A binding site made of exposed β-strands and their loops poses a chemical problem: a binder has to cover nonpolar side chains while paying for every polar group it takes out of water. Here the target is an Ig-like domain-containing protein from Escherichia coli, and the site mixes valines, a methionine and a phenylalanine with serines and polar loop residues. The binder is a nanobody, numbered sequentially rather than by an antibody convention.

Target sequence: PASASVKVGATTTLTFTVKPDGASDKAISVHSSDPQTATVTLNGLVATVKGVKQGSVSIVGMTADGNFVAVAAVAVSAAG

Starting nanobody: QVQLQESGGGLVAAGGSLRLSCAASGNTSNILIMGWYRQAPGKERELVASIFSFGLTYYADSVKGRFTISRDNAKNTVYLAMASLKPEDTAVYYCAAIDRDEFTGTVNLKTDFAYWGQGTQVTVSS

This is the structural model for those sequences.
């Protein structure tokens, strides 16, 4: 789950497991490093990434306290 | 390896401002996240702010709106601008960094940062 690709206008999914060792489940959030290139939304542990513009972004999942982090690279290619 | 050097701490009156700096040296090209933690006497170390190499930032709720983290990639330096300081901000502030290669799964930033500075004291008098 370190990388994925998507075309402009399409979506793909990523599953983040950002669970702390030895603690109860925490709410997580997802973030795009550049929403103008790709946006992301979260449903449960599954993030849906939508391509907006050709380029590359990182999609970050993190706990609300910012201490547990996972990162995936996403390439957005031109619509074909 | 990476070495981190903090500076800018000191004594300041409540309501005042300070700017902390953390300069990274060594093999810095692969650093993904840098951040600031703080530890007050008798308290656990807590994340204050972090910044990704691509610019995404995070702030603890206790400092939002008062602290700003920023990065100068050319100098491999991260800054923490602290404004409207309160006595409860008194702590030793630590800079930390983690390489991109350390992300083999979910990372716990409290324990999994590979590099830490020596700390700089910030004291806010009332």

All structures and changes in binding described here are computed predictions, not laboratory observations. Each candidate is made from the running best, and its mutations are carried forward only if it improves on that design.

## Candidate 1

Leu32→Phe/Thr106→Ile/Lys110→Leu alters two binder loops. In CDR1, Leu32 only grazes target Val71; in CDR3, Thr106 rests on target Phe68 and Lys110 on target Asn67. Predicted stability is essentially unchanged, so the starting design stays. Phe32 reaches target Ser58, Val60 and Val71, while the other two keep their partners. The contacts do not explain why wider coverage brings no gain.

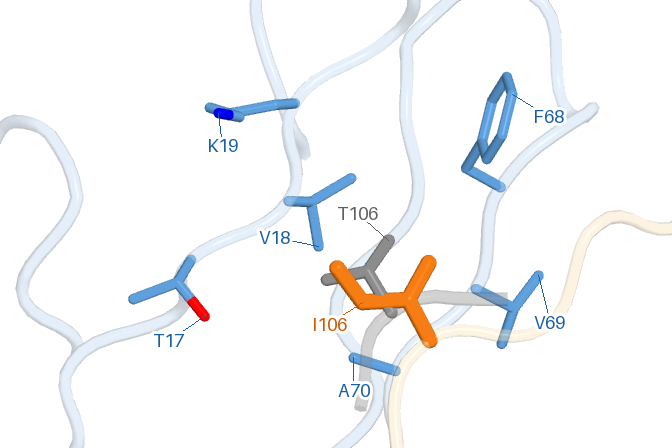
Thr106→Ile near target Val18 and Phe68, with the old side chain gray, the new one orange and target residues blue. Here and below, any dashes link polar atoms that lie close in one sampled model; the text goes by what most predictions agree on, which may be fewer bonds.

## Candidate 2

Phe54→Tyr adds a hydroxyl to a CDR2 ring lying against target Ser33 and Val60. The mutation is predicted to destabilize the complex. No reliable binding arrangement emerges, but the hydroxyl may crowd the site or lose water without finding a partner.

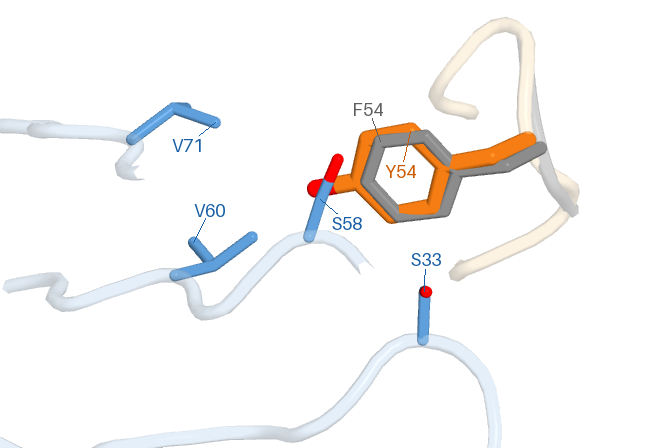
Phe54→Tyr, overlaid on the earlier pose, beside target Ser33 and Val60.

## Candidate 3

In Phe52→Tyr/Asn108→Ser, the original CDR2 ring covers target Val60, Met62 and Val69, and the CDR3 asparagine leans on target Phe68. Strong destabilization is predicted, and the binder cannot be placed with confidence. A hydroxyl plausibly suits that nonpolar patch poorly, although shortening residue 108 could also contribute.

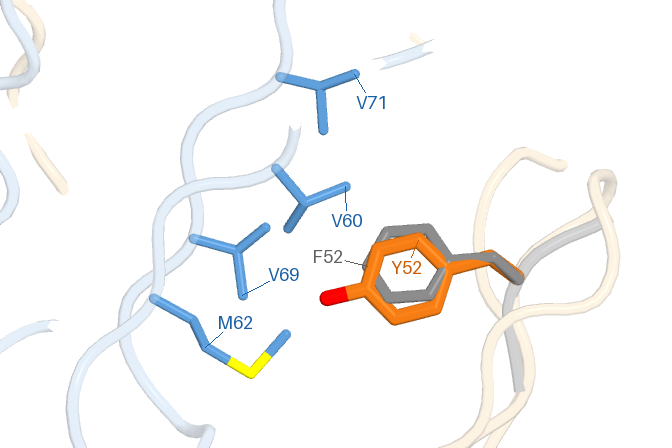
Phe52→Tyr, overlaid on the earlier pose, with target Val60, Met62 and Val69.

## Candidate 4

Phe52→Ser/Tyr58→Glu replaces that same ring and another in CDR2. Tyr58 contacts target Met62, Asp65 and Gly66 and hydrogen-bonds to the target backbone at Ala64 and Asp65. The pair is predicted to destabilize the complex greatly, leaving its geometry uncertain. Likely costs are lost aromatic surface and a negative charge near target Asp65.

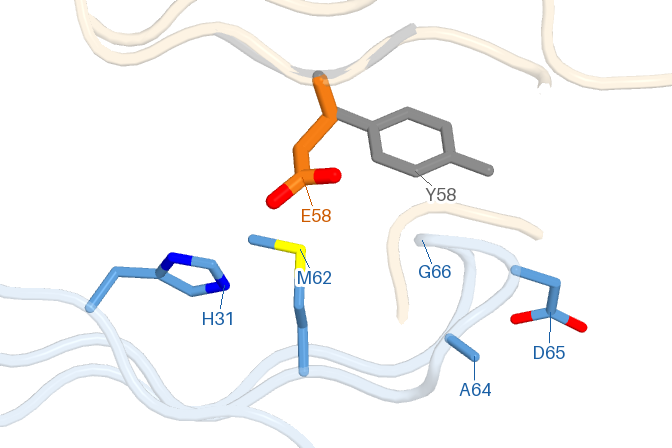
Tyr58→Glu, overlaid on the earlier pose, near target Met62, Ala64 and Asp65.

## Candidate 5

Leu32→Ala/Phe54→Thr/Gly105→Pro spans all three CDRs. Phe54 sits on target Ser33 and Val60, while Leu32 and Gly105 brush target Val71 and Val69, respectively. The model predicts severe destabilization and gives no dependable pose. Smaller side chains may uncover the valines, and proline may distort CDR3, but these effects cannot be separated.

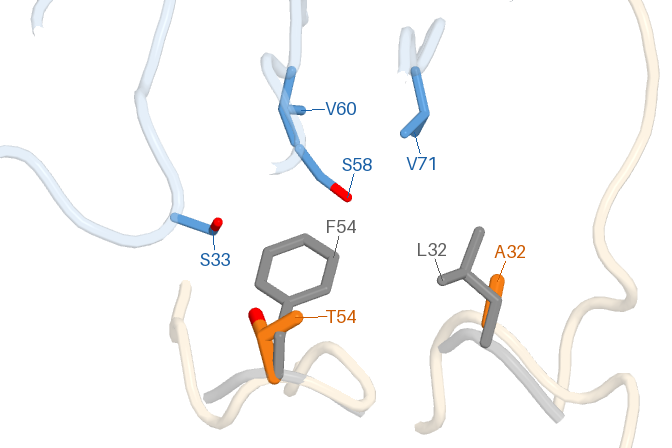
Phe54→Thr and Leu32→Ala, overlaid on the earlier pose, with target Ser33, Val60 and Val71.

## Candidate 6

Thr106→Ile/Lys110→Leu/Phe113→Met changes the CDR3 residues touching target Phe68 and Asn67, plus Phe113, which has no lasting target contact. Together they are predicted to stabilize the complex, and this becomes the running best.

Ile106 and Leu110 keep the same partners, Met113 makes no steady contact, and binder framework residue Leu47 loses its contact with target Gly66. Isoleucine may suit the target's phenyl ring better than threonine does, or Met113 may help the loop settle. This comparison isolates neither effect.

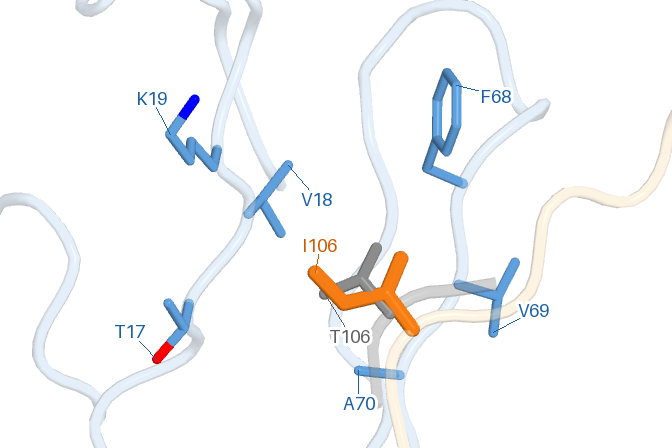
Thr106→Ile beside target Thr17, Val18 and Phe68.

## Candidate 7

Phe103→Tyr modifies a CDR3 ring that lies across target Val69 and Val71. Destabilization of the complex is predicted. Tyr103 contacts target Ala70 and Val71 and hydrogen-bonds to the latter's backbone, but leaves target Val69. A new hydrogen bond largely replaces one made to water, so it may not repay the lost nonpolar contact.

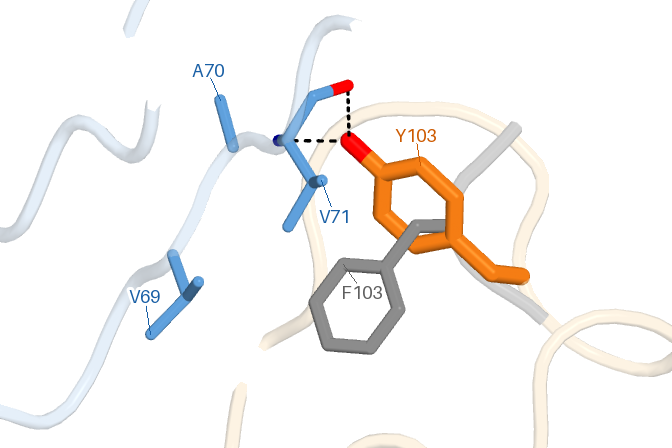
Phe103→Tyr with target Val69, Ala70 and Val71.

## Candidate 8

Phe103→Trp/Gly105→Ser/Ile106→Tyr enlarges three CDR3 residues. Phe103 covers target Val69 and Val71, Gly105 skims target Val69 and Ala70, and Ile106 meets target Phe68. This set is predicted to destabilize the complex. Trp103 retains only target Val71, Ser105 makes glancing contacts, and Tyr106 stays on target Phe68. As with tyrosine at 103, slipping off target Val69 may be part of the cost.

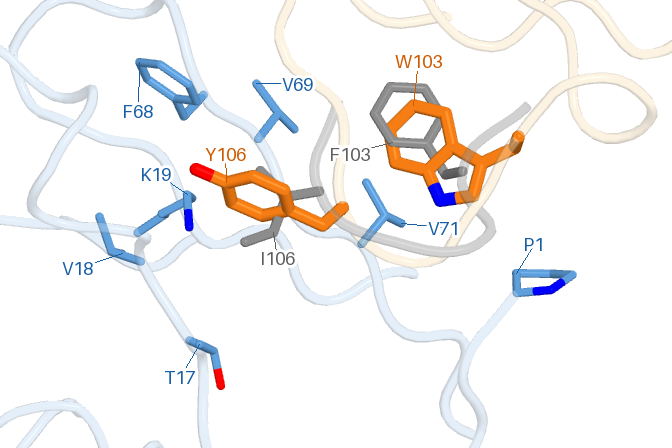
Ile106→Tyr and Phe103→Trp near target Phe68, Val69 and Val71.

## Candidate 9

Leu32→Phe now appears alone, at the CDR1 position that grazes target Val71. It is predicted to stabilize the complex and joins the running best. Phe32 spreads over target Ser58, Val60 and Val71, and binder Arg100 gains contact with that last valine. The larger ring probably fills space that leucine leaves open.

This design differs from candidate 1 only by Met113, which suggests that a residue without steady target contact can influence what other mutations achieve.

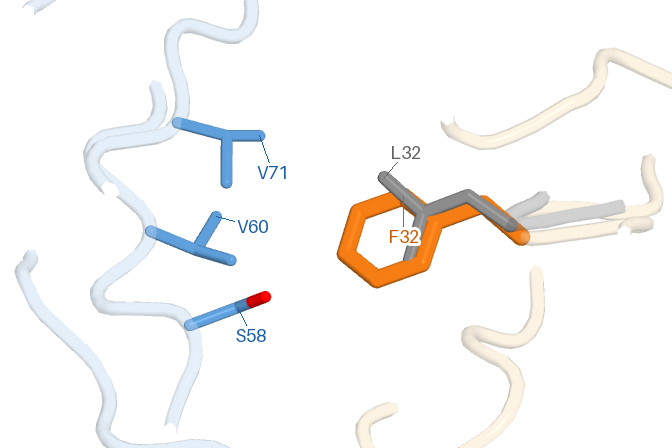
Leu32→Phe with target Ser58, Val60 and Val71.

## Candidate 10

Phe54→Leu/Leu110→Glu exchanges the ring now touching target Ser32, Ser33 and Val60, and the leucine beside target Asn67. A large destabilization is predicted, with no trustworthy pose. Leucine may not reproduce the ring's flat surface, and glutamate may be costly to desolvate.

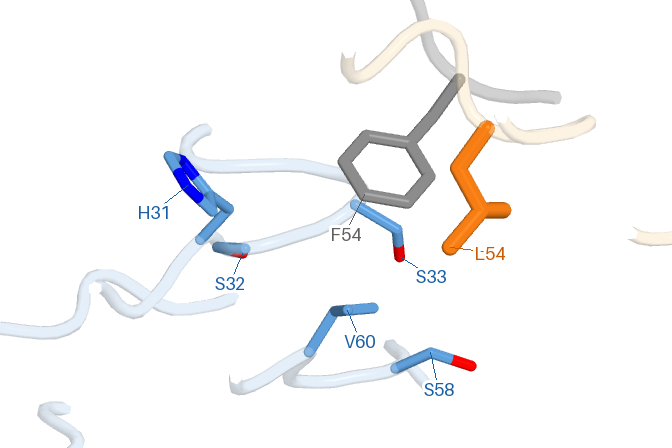
Phe54→Leu near target Ser32, Ser33 and Val60.

## Candidate 11

Arg100→Met removes a CDR3 charge; the arginine hydrogen-bonds to target Ser58 and lies against target Val71. The complex is predicted to be about as stable as before, so Arg100 stays. Methionine makes only faint contact with either partner, suggesting that arginine's interactions bring little net benefit.

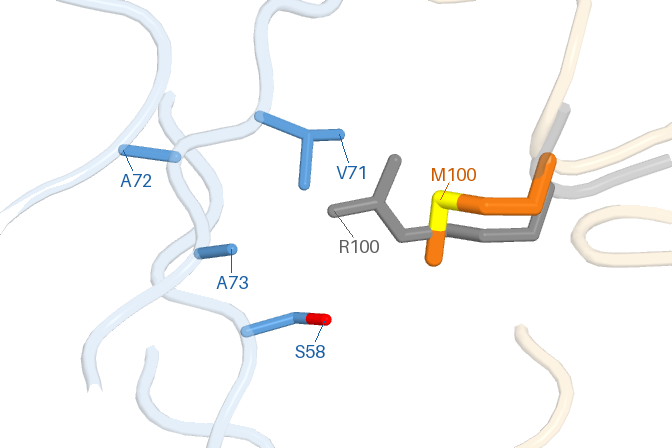
Arg100→Met beside target Ser58 and Val71.

## Candidate 12

Phe54→Asp/Phe103→Arg puts charges in place of two rings, the first on target Ser32, Ser33 and Val60, the second on target Val69 and Val71. These mutations are predicted to destabilize the complex severely. The new contacts are uncertain, but valine side chains cannot compensate a buried charge, which probably contributes.

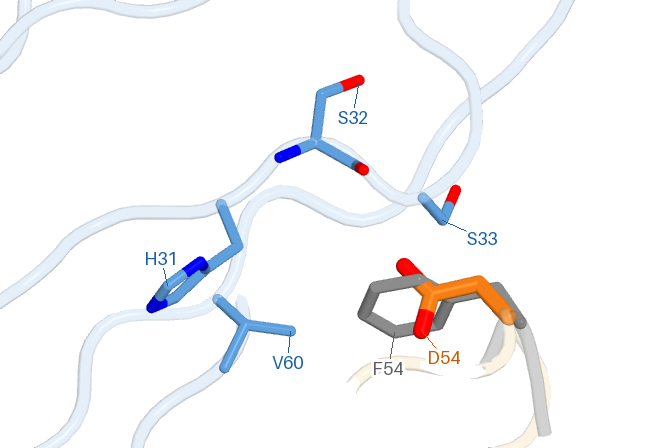
Phe54→Asp, overlaid on the earlier pose, near target Ser32, Ser33 and Val60.

## Candidate 13

Ile106→Val/Leu109→Asp/Leu110→Gln falls within CDR3. Ile106 now touches target Thr17, Val18 and Phe68. Both leucines contact target Asn67; Leu109 also pairs with its backbone and reaches target Val69. The prediction is a strongly destabilized complex.

Val106 makes only light contacts, Asp109 moves to target Phe68, and binder Tyr58 regains target Met62. Gln110 takes over the pairing with target Asn67, hydrogen-bonds to the backbone of target Gly66 and touches target Val69. The loop appears to slip in register, perhaps because aspartate cannot occupy leucine's nonpolar seat.

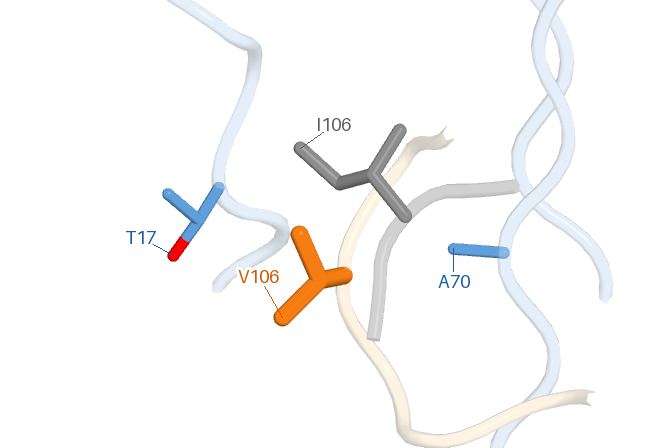
Ile106→Val near target Thr17 and Ala70, with the old binder overlaid on the new pose.

## Candidate 14

Val107→Arg/Asn108→Met/Leu110→Val alters the same stretch. Val107 pairs backbone to backbone with target Val69, while Asn108 and Leu110 meet target Phe68 and Asn67, respectively. The combination is predicted to destabilize the complex greatly.

Neither Arg107 nor Met108 holds a steady contact, and Val110 scarcely reaches target Asn67. Binder Arg100 and Ile106 lose target Val71 and Val18, respectively, although binder Tyr58 picks up target Met62. Side-chain changes can apparently undo backbone pairing, perhaps by reshaping the loop.

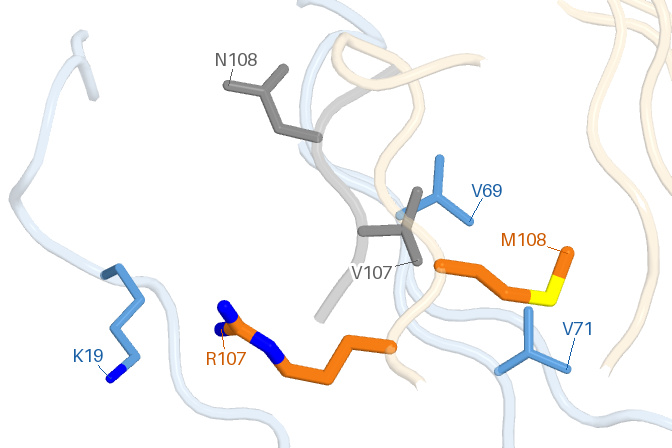
Val107→Arg and Asn108→Met near target Lys19, Val69 and Val71, with the old binder overlaid on the new pose.

## Candidate 15

Phe54→Ser/Ile106→Trp/Leu109→Asn changes residues whose partners include target Val60, Phe68 and Val69, respectively. Predicted destabilization is large, and no pose is well supported. The polar replacements probably sacrifice hydrophobic contact, while tryptophan may be too bulky.

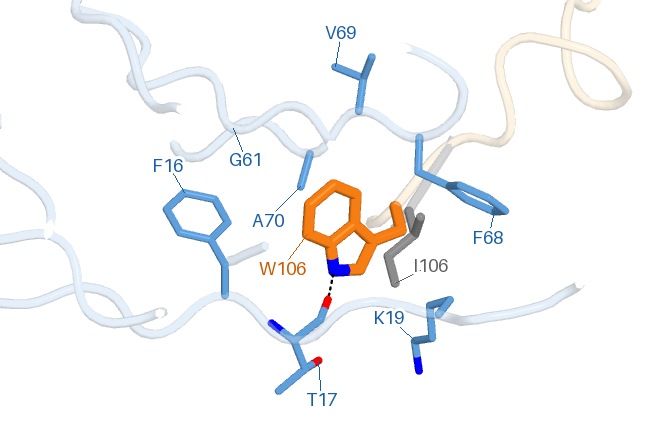
Ile106→Trp among target Thr17, Lys19 and Phe68.

## Candidate 16

In Ile33→Leu/Tyr58→His, the CDR1 isoleucine just reaches target Val69. The CDR2 tyrosine now rests on target Asp65 and Gly66, hydrogen-bonding to the aspartate's backbone. The pair is predicted to stabilize the complex, and both enter the running best.

His58 keeps both neighbours, adds target Met62 and bonds instead to the backbone of target Ala64. Leu33 has no persistent contact. The smaller polar ring may fit this loop more closely, though an indirect contribution from Leu33 remains possible.

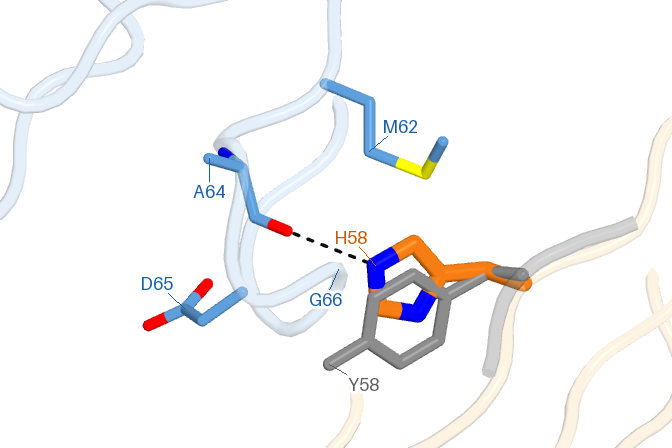
Tyr58→His with target Met62, Ala64, Asp65 and Gly66.

## Candidate 17

Asn30→Asp adds a charge at a CDR1 position with no steady target contact. Predicted stability hardly moves, and the mutation is not kept. Aspartate likewise finds no target partner and probably remains solvated.

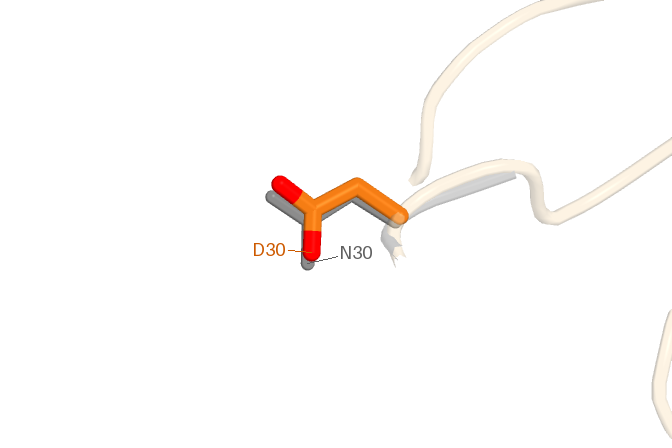
Asn30→Asp, with no target residue close enough to draw.

## Candidate 18

Ile98→Lys/Thr104→Arg changes two CDR3 residues that do not consistently touch the target. The pair is predicted neither to stabilize nor to destabilize the complex appreciably, so the running best stands. Neither new side chain engages the target, which may explain why the charges are tolerated.

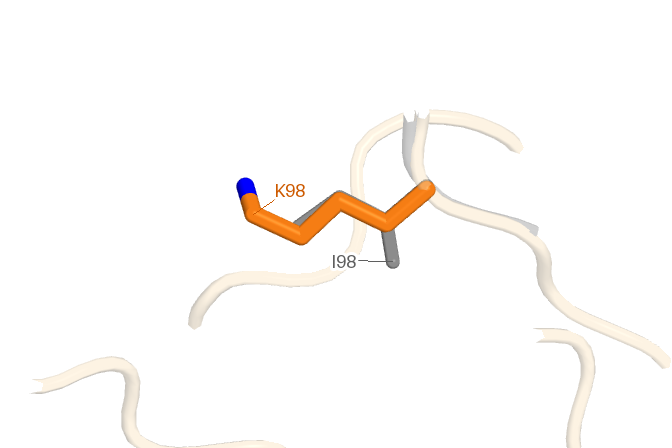
Ile98→Lys, with no target residue within drawing range.

## Candidate 19

Met34→Thr shortens a CDR1 residue that lacks a regular target partner. No appreciable change in stability is predicted, and Met34 is retained. Threonine also stays off the target, presumably leaving the interface undisturbed.

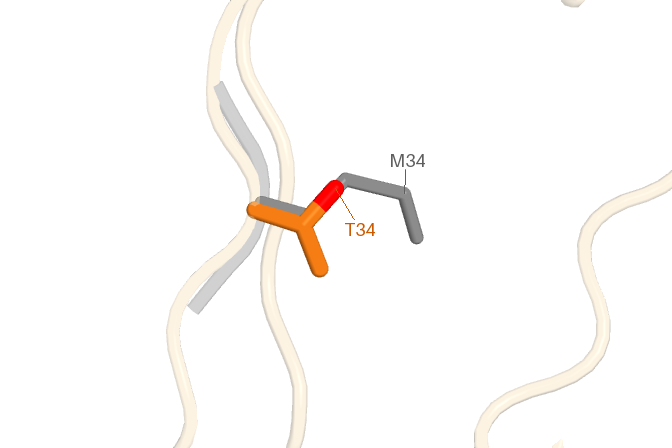
Met34→Thr, with no target residue near enough to show.

## The resulting design

The overall best is candidate 16, carrying Leu32→Phe/Ile33→Leu/Tyr58→His/Thr106→Ile/Lys110→Leu/Phe113→Met. Its complex is predicted to be far more stable than the starting one, and its interface is modelled with confidence.

Final nanobody: QVQLQESGGGLVAAGGSLRLSCAASGNTSNIFLMGWYRQAPGKERELVASIFSFGLTHYADSVKGRFTISRDNAKNTVYLAMASLKPEDTAVYYCAAIDRDEFTGIVNLLTDMAYWGQGTQVTVSS

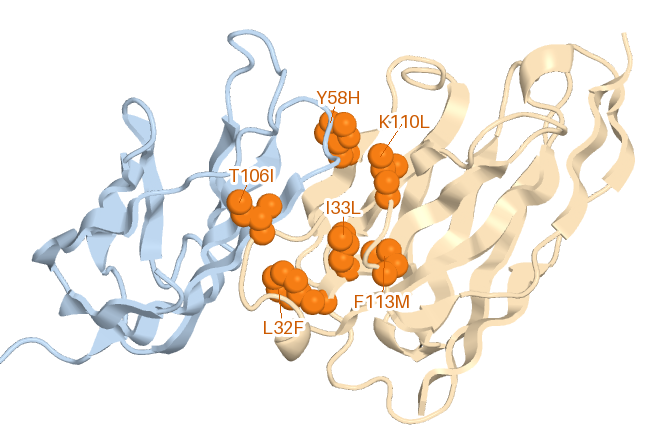
The final complex, with the target pale blue, the binder pale orange and side chains that differ from the start as orange spheres.

## What this target wants

The predictions favor phenylalanines at binder positions 32, 52, 54 and 103, covering the nonpolar surface of target Val60, Met62, Val69 and Val71. At the rim, binder Leu56 meets target His31, and His58, favored together with Leu33, supplies a compact ring that hydrogen-bonds to the target's loop backbone.

They also favor a CDR3 whose Val107 and Leu109 pair with the backbone of target Val69 and Asn67. Alongside, binder Ile106 and Asn108 rest on target Phe68, and binder Leu110 on target Asn67. Medium-sized nonpolar side chains at 106 and 110 are favored in company with Met113.

The predictions argue against even an added hydroxyl at 54 or 103, and against combinations that put small or charged residues in place of the phenylalanines or disturb the paired stretch of CDR3. Charge appears tolerable away from the contacts, but on this surface an extra hydrogen bond is not expected to make up for uncovering a valine.